Designing a nanobody against a Dehalococcoidia OB-fold protein

The target was an OB-fold nucleic acid binding domain-containing protein from a Dehalococcoidia bacterium, or possibly one domain of it: MNSKLAQFFLVFFLGLSTGADAHHSFSANYQLDQLVEMEGRVSSFVWRNPHCFLYMEVMTDDGEQVTWMLELLNTILATNVGWTANTFSVGDVLEFSGNPARTGAKRLRTTRIYRLADGFSYDITNRGLGGPNQTIGTQGL

The starting binder was a nanobody of 115 residues: QVQLVESGGALVQPGGSLRLSCAASGFTVSSYFMRWYRQAPGKEREWVAGMGSSGGDTSYEDSVKGRFTISRDDARNTVYLQMNSLKPEDTAVYYCNVWKGGEYWGQGTQVTVSS

Folding the sequences together gives this model.
Amino acid sequence: MNSKLAQFFLVFFLGLSTGADAHHSFSANYQLDQLVEMEGRVSSFVWRNPHCFLYMEVMTDDGEQVTWMLELLNTILATNVGWTANTFSVGDVLEFSGNPARTGAKRLRTTRIYRLADGFSYDITNRGLGGPNQTIGTQGL
Amino acid sequence: QVQLVESGGALVQPGGSLRLSCAASGFTVSSYFMRWYRQAPGKEREWVAGMGSSGGDTSYEDSVKGRFTISRDDARNTVYLQMNSLKPEDTAVYYCNVWKGGEYWGQGTQVTVSS
């Protein structure tokens, strides 16, 4: 009973299942089976919906400075883990990782951040706020 | 495969000094952020010191600043933690740490500061 109409509705609902940052939206934009790791300095932190962003200045092996855009949490999730618009400051030295954009643009779906100056850490699975006396363990608490 | 092996932990008197070593294999220490953590009995593991990859930028938790120095020897692929003016509060297992596609820890080395 719904075999052909269900196929149309199923396709339509599968399209709708990608609402606000649904899994299909991430896989359409990012190579989720790849992970890149880099270090750089914060040039800007954008506190905004639907996502916060970090702009990172990364020095290539050739000595060029390139800007990477790190897609982060939305402001609701970020607030829940104790972040504010001041959590990252210009000049912060970060080590970070993420899934690269399919287009080859210098953009990441950010999975991890570590700040050198104070040991702050963030891991997408923990979403905690790290600091000098906050041990990360395997997942960052 | 990534491996970290800490050594140099010992029993020392307050005011003493120790140098911890972290011998690394499976990656080049100068290409990654290297970190020291410590864990006292009954406490969570806490960050102690970090070293950036390229310029040797270093950072320290407030309670060790001025007493501890992180450094590295690229030829030996080894990271050090020089610990001076040791206090009983520094008693802990010390761990070396790197993130390279995942988080890696050594087995730790015990430092005990007591008279």
């Amino acid at each position: 009973m719904n075999s052909k109409l269900a196929q149309f509705f199923l396709v339509f609902f599968l399209g709708l299942s990608t609402g606000a940052d649904a899994h299909h939206s991430f896989s359409a934009n990012y190579q989720l089976d790849q992970l890149v790791e880099m270090e750089g300095r914060v040039s800007s932190f954008v506190w905004r919906n639907p996502h916060c962003f970090l702009y990172m200045e990364v020095m290539t092996d050739d000595g060029e400075q390139v800007t990477w855009m790190l897609e982060l949490l939305n402001t609701i999730l970020a607030t829940n883990v104790g972040w504010t618009a001041n959590t990252f400051s210009v000049g912060d030295v970060l080590e970070f990782s993420g899934n690269p954009a399919r287009t080859g643009a210098k953009r990441l779906r950010t999975t991890r951040i570590y700040r050198l100056a104070d040991g702050f850490s963030y891991d997408i699975t923990n979403r905690g706020l790290g600091g000098p006396n906050q041990t990360i363990g395997t997942q960052g608490l | 495969q990534v491996q970290l092996v800490e050594s140099g932990g010992a029993l020392v008197q307050p005011g003493g000094s120790l140098r911890l070593s972290c011998a690394a294999s499976g990656f080049t220490v100068s290409s990654y952020f290297m970190r020291w953590y410590r864990q006292a009995p009954g406490k969570e593991r806490e960050w102690v010191a970090g070293m950036g990859s390229s310029g040797g930028d270093t950072s320290y938790e407030d309670s060790v600043k001025g007493r501890f120095t992180i450094s590295r020897d690229d030829a030996r692929n080894t990271v050090y933690l020089q610990m001076n003016s040791l206090k009983p509060e520094d008693t802990a297992v010390y761990y070396c740490n790197v993130w390279k596609g995942g988080e890696y820890w050594g087995q730790g080395t015990q430092v005990t500061v007591s008279s």

All structures and binding effects described here were computed, not measured. Residues are numbered sequentially along each chain, without an antibody numbering scheme.

The site combined strands and adjoining loops, with a hydrophobic patch around target V93, Y114 and L116 beside the acidic target residues E37, E39 and E95. Binder F33 in CDR1 lay on this patch, while binder R35 formed a salt bridge with target E95 and framework W47 hydrogen-bonded to target Y114. In CDR2, S53 hydrogen-bonded to target E39 and S59 to the backbone of target L116. CDR3 contributed W99 and G101 near target E37. Each design was made from the best one so far, called the template, initially the starting binder.

1. S31N/F33I/W99R changed CDR1 and CDR3. Binder S31 had no lasting contact, F33 touched target E39, V93, L94, E95, Y114 and L116, and binder W99 touched target L35, E37, S97 and R112. Predicted binding was far worse than that of the template. No reliable pose emerged. Losing two aromatic rings was a plausible cause, but the substitutions could not be judged separately.

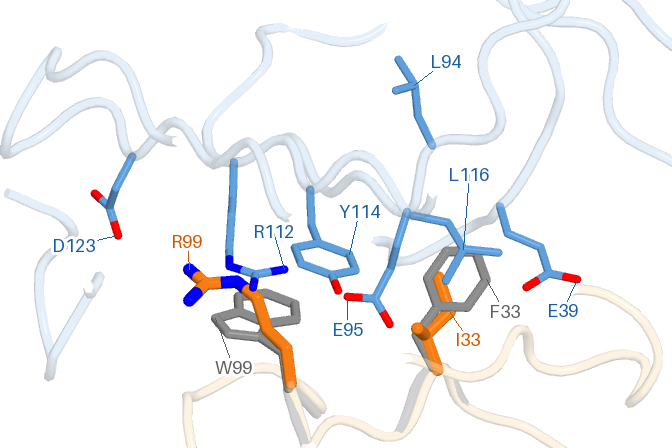
W99R and F33I are laid onto the template's pose near target E39, E95, R112 and Y114, with old side chains gray, new ones orange and target residues blue. Here and below, any dashes link polar atoms that lie close in one sampled model; the text follows the consensus of the predictions, so the two can differ.

2. F33Y added a hydroxyl to the CDR1 ring lying against target V93, Y114 and L116. The substitution was predicted to destabilize the complex greatly. The binder could not be placed with confidence, perhaps because this largely nonpolar patch accommodated a hydroxyl poorly.

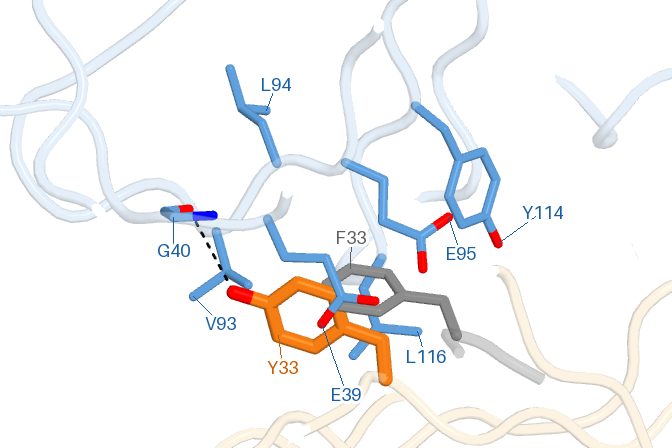
F33Y is shown with target V93, L94, Y114 and L116.

3. F33L/G52P/S59D replaced the same ring and two CDR2 residues: G52, which grazed target L116, and S59, which bonded to that residue's backbone. Here the substitutions sharply lowered predicted binding. The pose was uncertain. Ring loss, a rigid proline or added negative charge near an acidic surface could each have contributed.

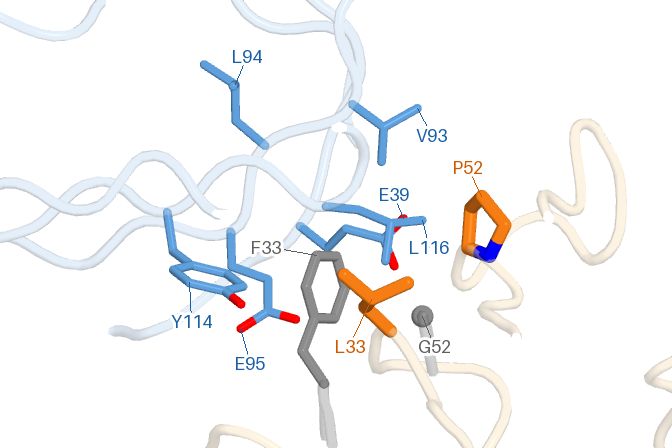
F33L and G52P are shown with target E39, V93, Y114 and L116.

4. W99D put a small acid in place of the CDR3 indole that covered target L35, E37, S97 and R112. It appeared highly detrimental to computed binding. No dependable pose remained. Aspartate probably gave up the broad packing surface and may have been repelled by target E37.

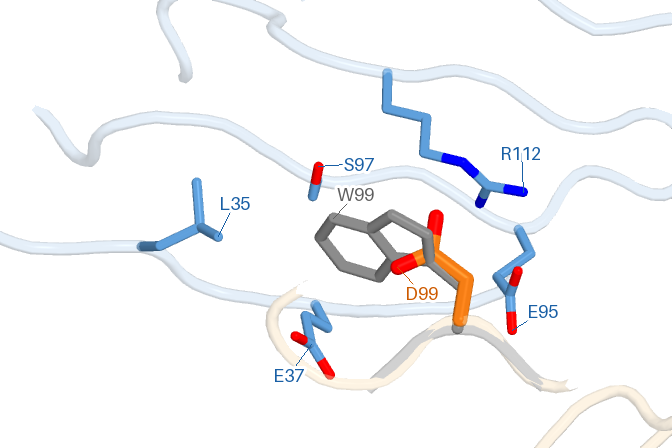
W99D is laid onto the template's pose beside target L35, E37, S97 and R112.

5. S59L/W99E/G101R replaced that indole, the serine bonded to target L116, and the CDR3 glycine whose backbone bonded to target E37. The predicted effect was to reduce binding greatly. With no trustworthy pose, the cause was unresolved, although an acid at binder position 99 echoed design 4.

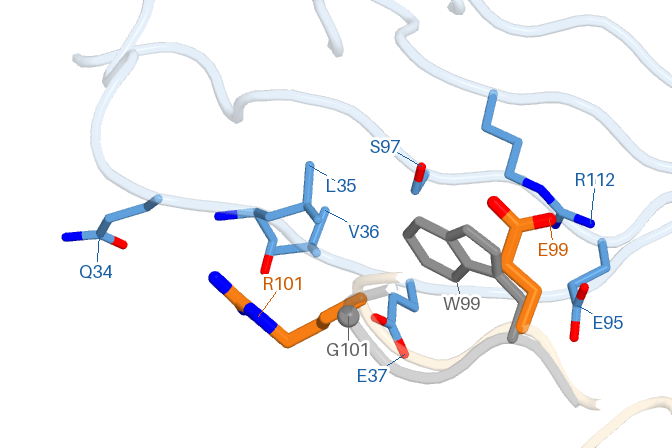
W99E and G101R are laid onto the template's pose near target L35, E37 and R112.

6. W99F placed a smaller aromatic ring where tryptophan had touched target L35, E37, S97 and R112. Predicted binding was better than that of the template, and this design replaced it. The pose shifted, and F99 retained all those partners except target L35. The compact ring may have let the binder settle more favorably.

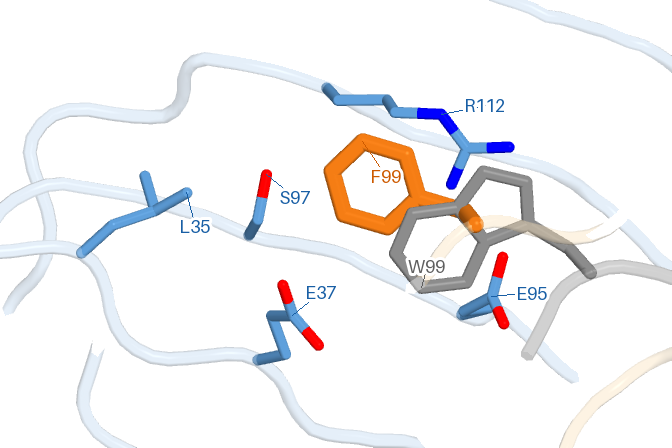
W99F is shown with target L35, E37, S97 and R112.

7. Y32R introduced a positive charge at a CDR1 position with no persistent target contact. It stabilized the modelled complex and was carried forward. Binder R32 formed a salt bridge with target E37, and binder F33 regained a backbone hydrogen bond to target E95 seen in the starting complex. Pairing a previously idle position with a target acid probably explained the gain.

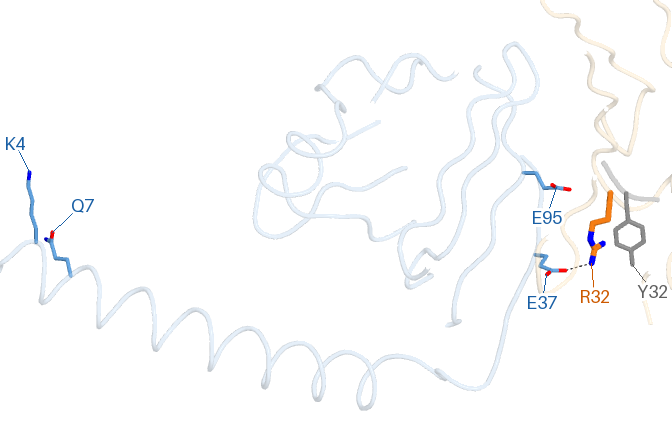
Y32R is shown with target E37 and E95.

8. F33I exchanged the ring on the hydrophobic patch for a branched aliphatic side chain. Here the substitution lowered predicted binding. Binder I33 still touched target E39, E95 and Y114 but no longer reached V93, L94 or L116. A new backbone hydrogen bond between binder S53 and target E39 apparently did not repay the lost packing.

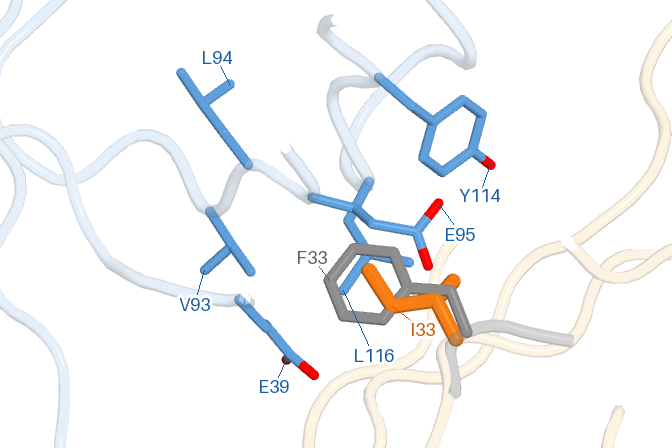
F33I is shown with target V93, L94, Y114 and L116.

9. G52W put the largest side chain at a CDR2 glycine that had only brushed target L116. It appeared strongly detrimental to predicted binding. W52 hydrogen-bonded to target E39 and lay against target R41 and V93, and binder S59 gained contact with target L116. However, the pose shifted and binder F33 lost its backbone bond to target E95, suggesting that the bulk displaced a better arrangement.

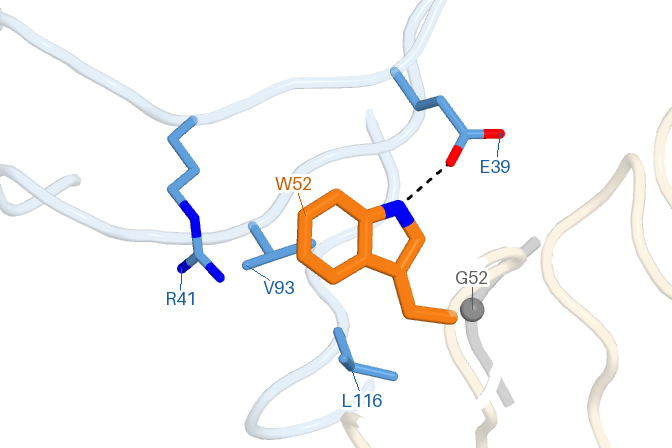
G52W is shown with target E39, R41, V93 and L116.

10. F33Y/G52N/S54Y altered the ring on the patch and two CDR2 residues, G52 and S54, in marginal contact with target L116 and E39 respectively. The computed effect was a large reduction in binding. No convincing pose was found, so contacts could not show which substitution mattered most.

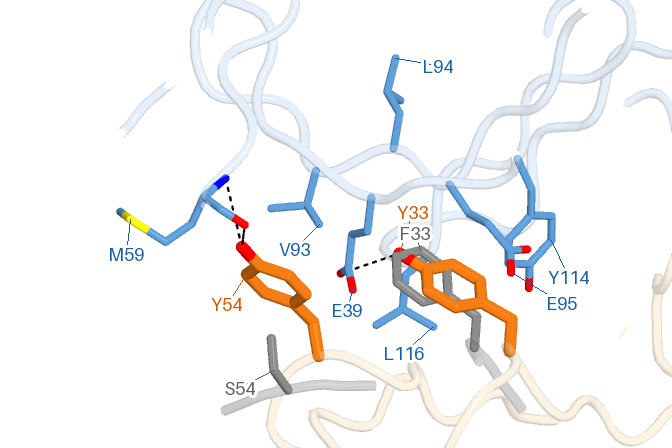
F33Y and S54Y are shown with target E39, V93, Y114 and L116.

11. F33Y again added a hydroxyl to the ring on the patch, now in a template carrying Y32R/W99F. Predicted binding was worse than that of the template. This time a pose was obtained, in which Y33 kept most contacts and the backbone bond to target E95 but lost target V93. The hydroxyl probably disturbed a close nonpolar fit.

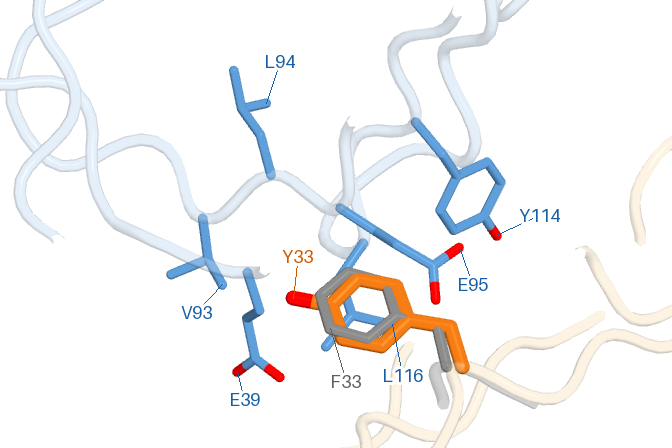
F33Y is shown with target V93, E95, Y114 and L116.

12. S31G/G102D/E103D changed one CDR1 and two CDR3 residues. Binder S31 and G102 had no stable contacts, whereas E103 formed a salt bridge with target R112. The combination stabilized the predicted complex and became the template. In a shifted pose, binder D102 paired with target R127, and binder D103 kept the bridge to target R112 and touched target L129. Binder G31 remained unengaged. The new contacts plausibly outweighed the approach of D103 to the like-charged target D123 and the loss of binder F33's backbone bond, but no substitution was tested alone.

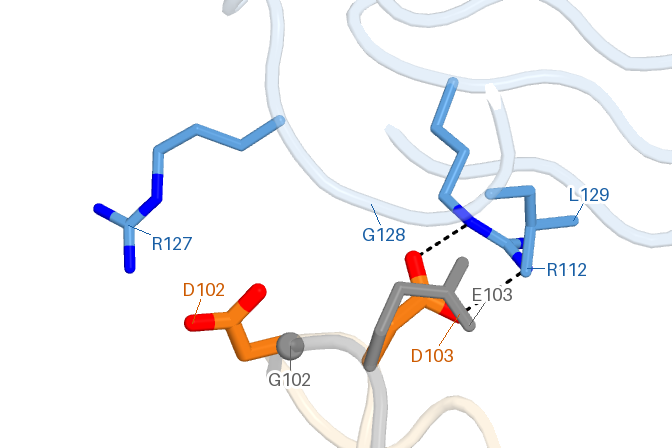
G102D and E103D are shown with target R112, R127 and L129.

13. S59N enlarged the CDR2 residue that bonded to the backbone of target L116 and touched target A117. Here the substitution lowered expected binding. N59 preserved both interactions and added packing against target L116, so the contacts did not explain the decline.

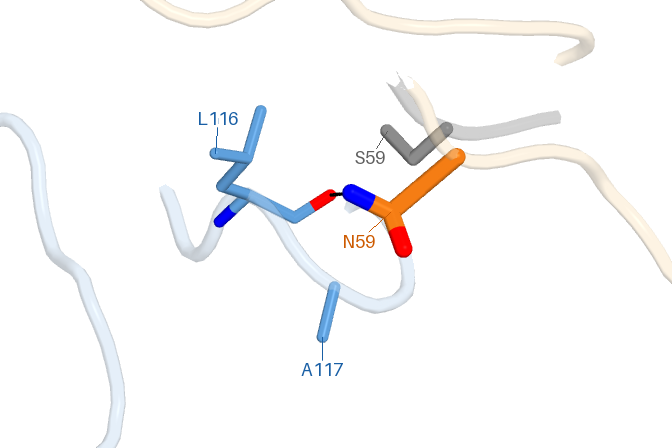
S59N is shown with target L116 and A117.

14. F99Y added a hydroxyl to the CDR3 ring resting on target E37, S97 and R112. It appeared inconsequential for predicted binding, and the template kept F99. Y99 maintained the packing and hydrogen-bonded to target S97. That bond may only have offset the cost of removing water from the hydroxyl.

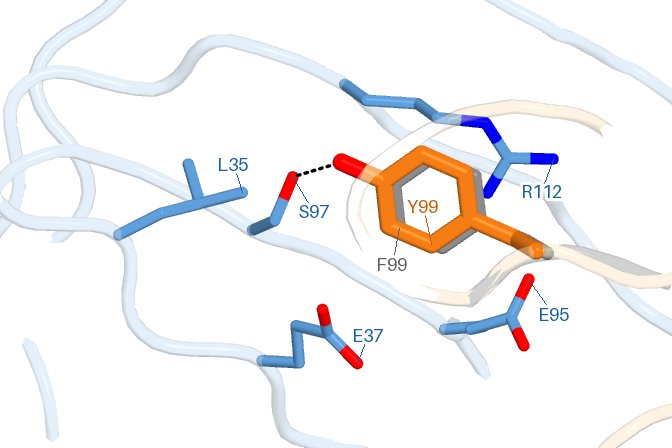
F99Y is shown with target E37, S97 and R112.

15. R32N/F33T/S53K replaced the arginine paired with target E37, the ring on the patch, and the CDR2 serine bonded to target E39. The modelled effect was to reduce binding severely. Binder K53 formed a salt bridge with target E39 and binder T33 a hydrogen bond with target E95. However, binder N32 had no steady partner, T33 covered only target E95 and Y114, and binder D57 lost contact with target L116. These losses probably outweighed the new polar bonds.

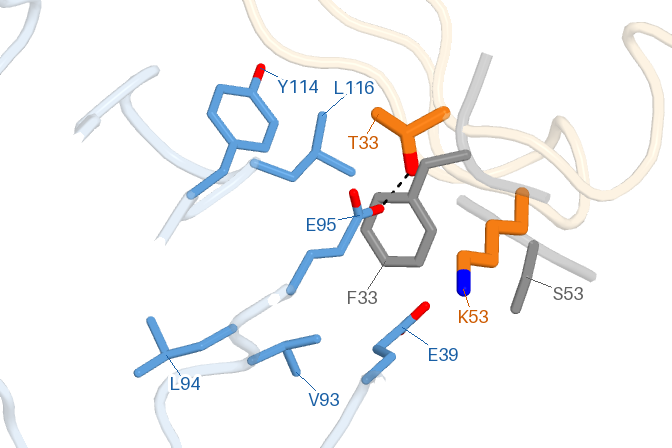
F33T and S53K are shown with target E39, E95, Y114 and L116.

16. G50A added a methyl group at a CDR2 position that lightly touched target Y114 and L116. Predicted binding was far worse than that of the template. The pose shifted, A50 grazed only target L116, and binder F33 recovered its backbone bond to target E95. The contacts did not account for so large a loss, although there may have been no room for a side chain.

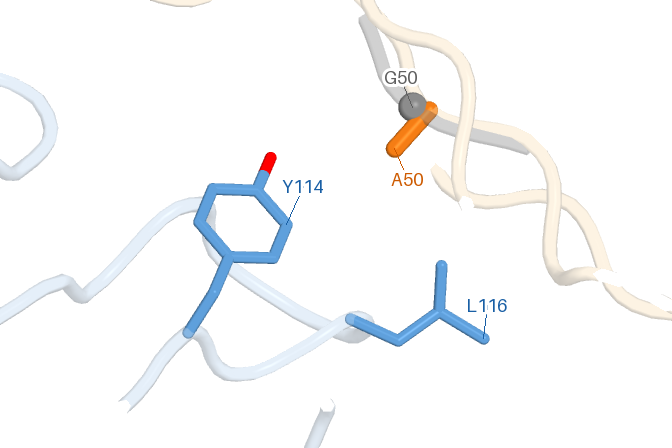
G50A is shown with target Y114 and L116.

The best binder overall was design 12, which carried S31G/Y32R/W99F/G102D/E103D. Its interface was modelled with confidence, and its predicted binding was far better than that of the starting binder.

Its sequence was: QVQLVESGGALVQPGGSLRLSCAASGFTVSGRFMRWYRQAPGKEREWVAGMGSSGGDTSYEDSVKGRFTISRDDARNTVYLQMNSLKPEDTAVYYCNVFKGDDYWGQGTQVTVSS

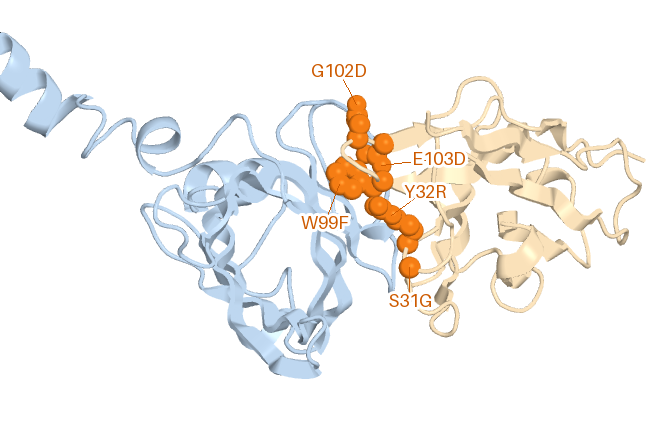
The whole final complex is shown with the target pale blue, the binder pale orange and the side chains that differ from the start as orange spheres.

For this target, the predictions favored two aromatic anchors bordered by complementary charges. Binder position 33 did best as phenylalanine, spread over target V93, L94, Y114 and L116. Binder position 99 favored phenylalanine or tyrosine over tryptophan. Around them, binder R32 and R35 paired with target E37 and E95, while binder D102 and D103, tested only as part of a group, paired with target R127 and R112. Binder W47, S53 and S59 supplied hydrogen bonds, and framework Y37 and W105 rested against target L129.

The predictions argued against replacing binder F33, putting a charge at position 99, enlarging G50 or G52, or exchanging S59 for asparagine. Extra hydrogen bonds did not rescue designs that gave up coverage of the hydrophobic patch.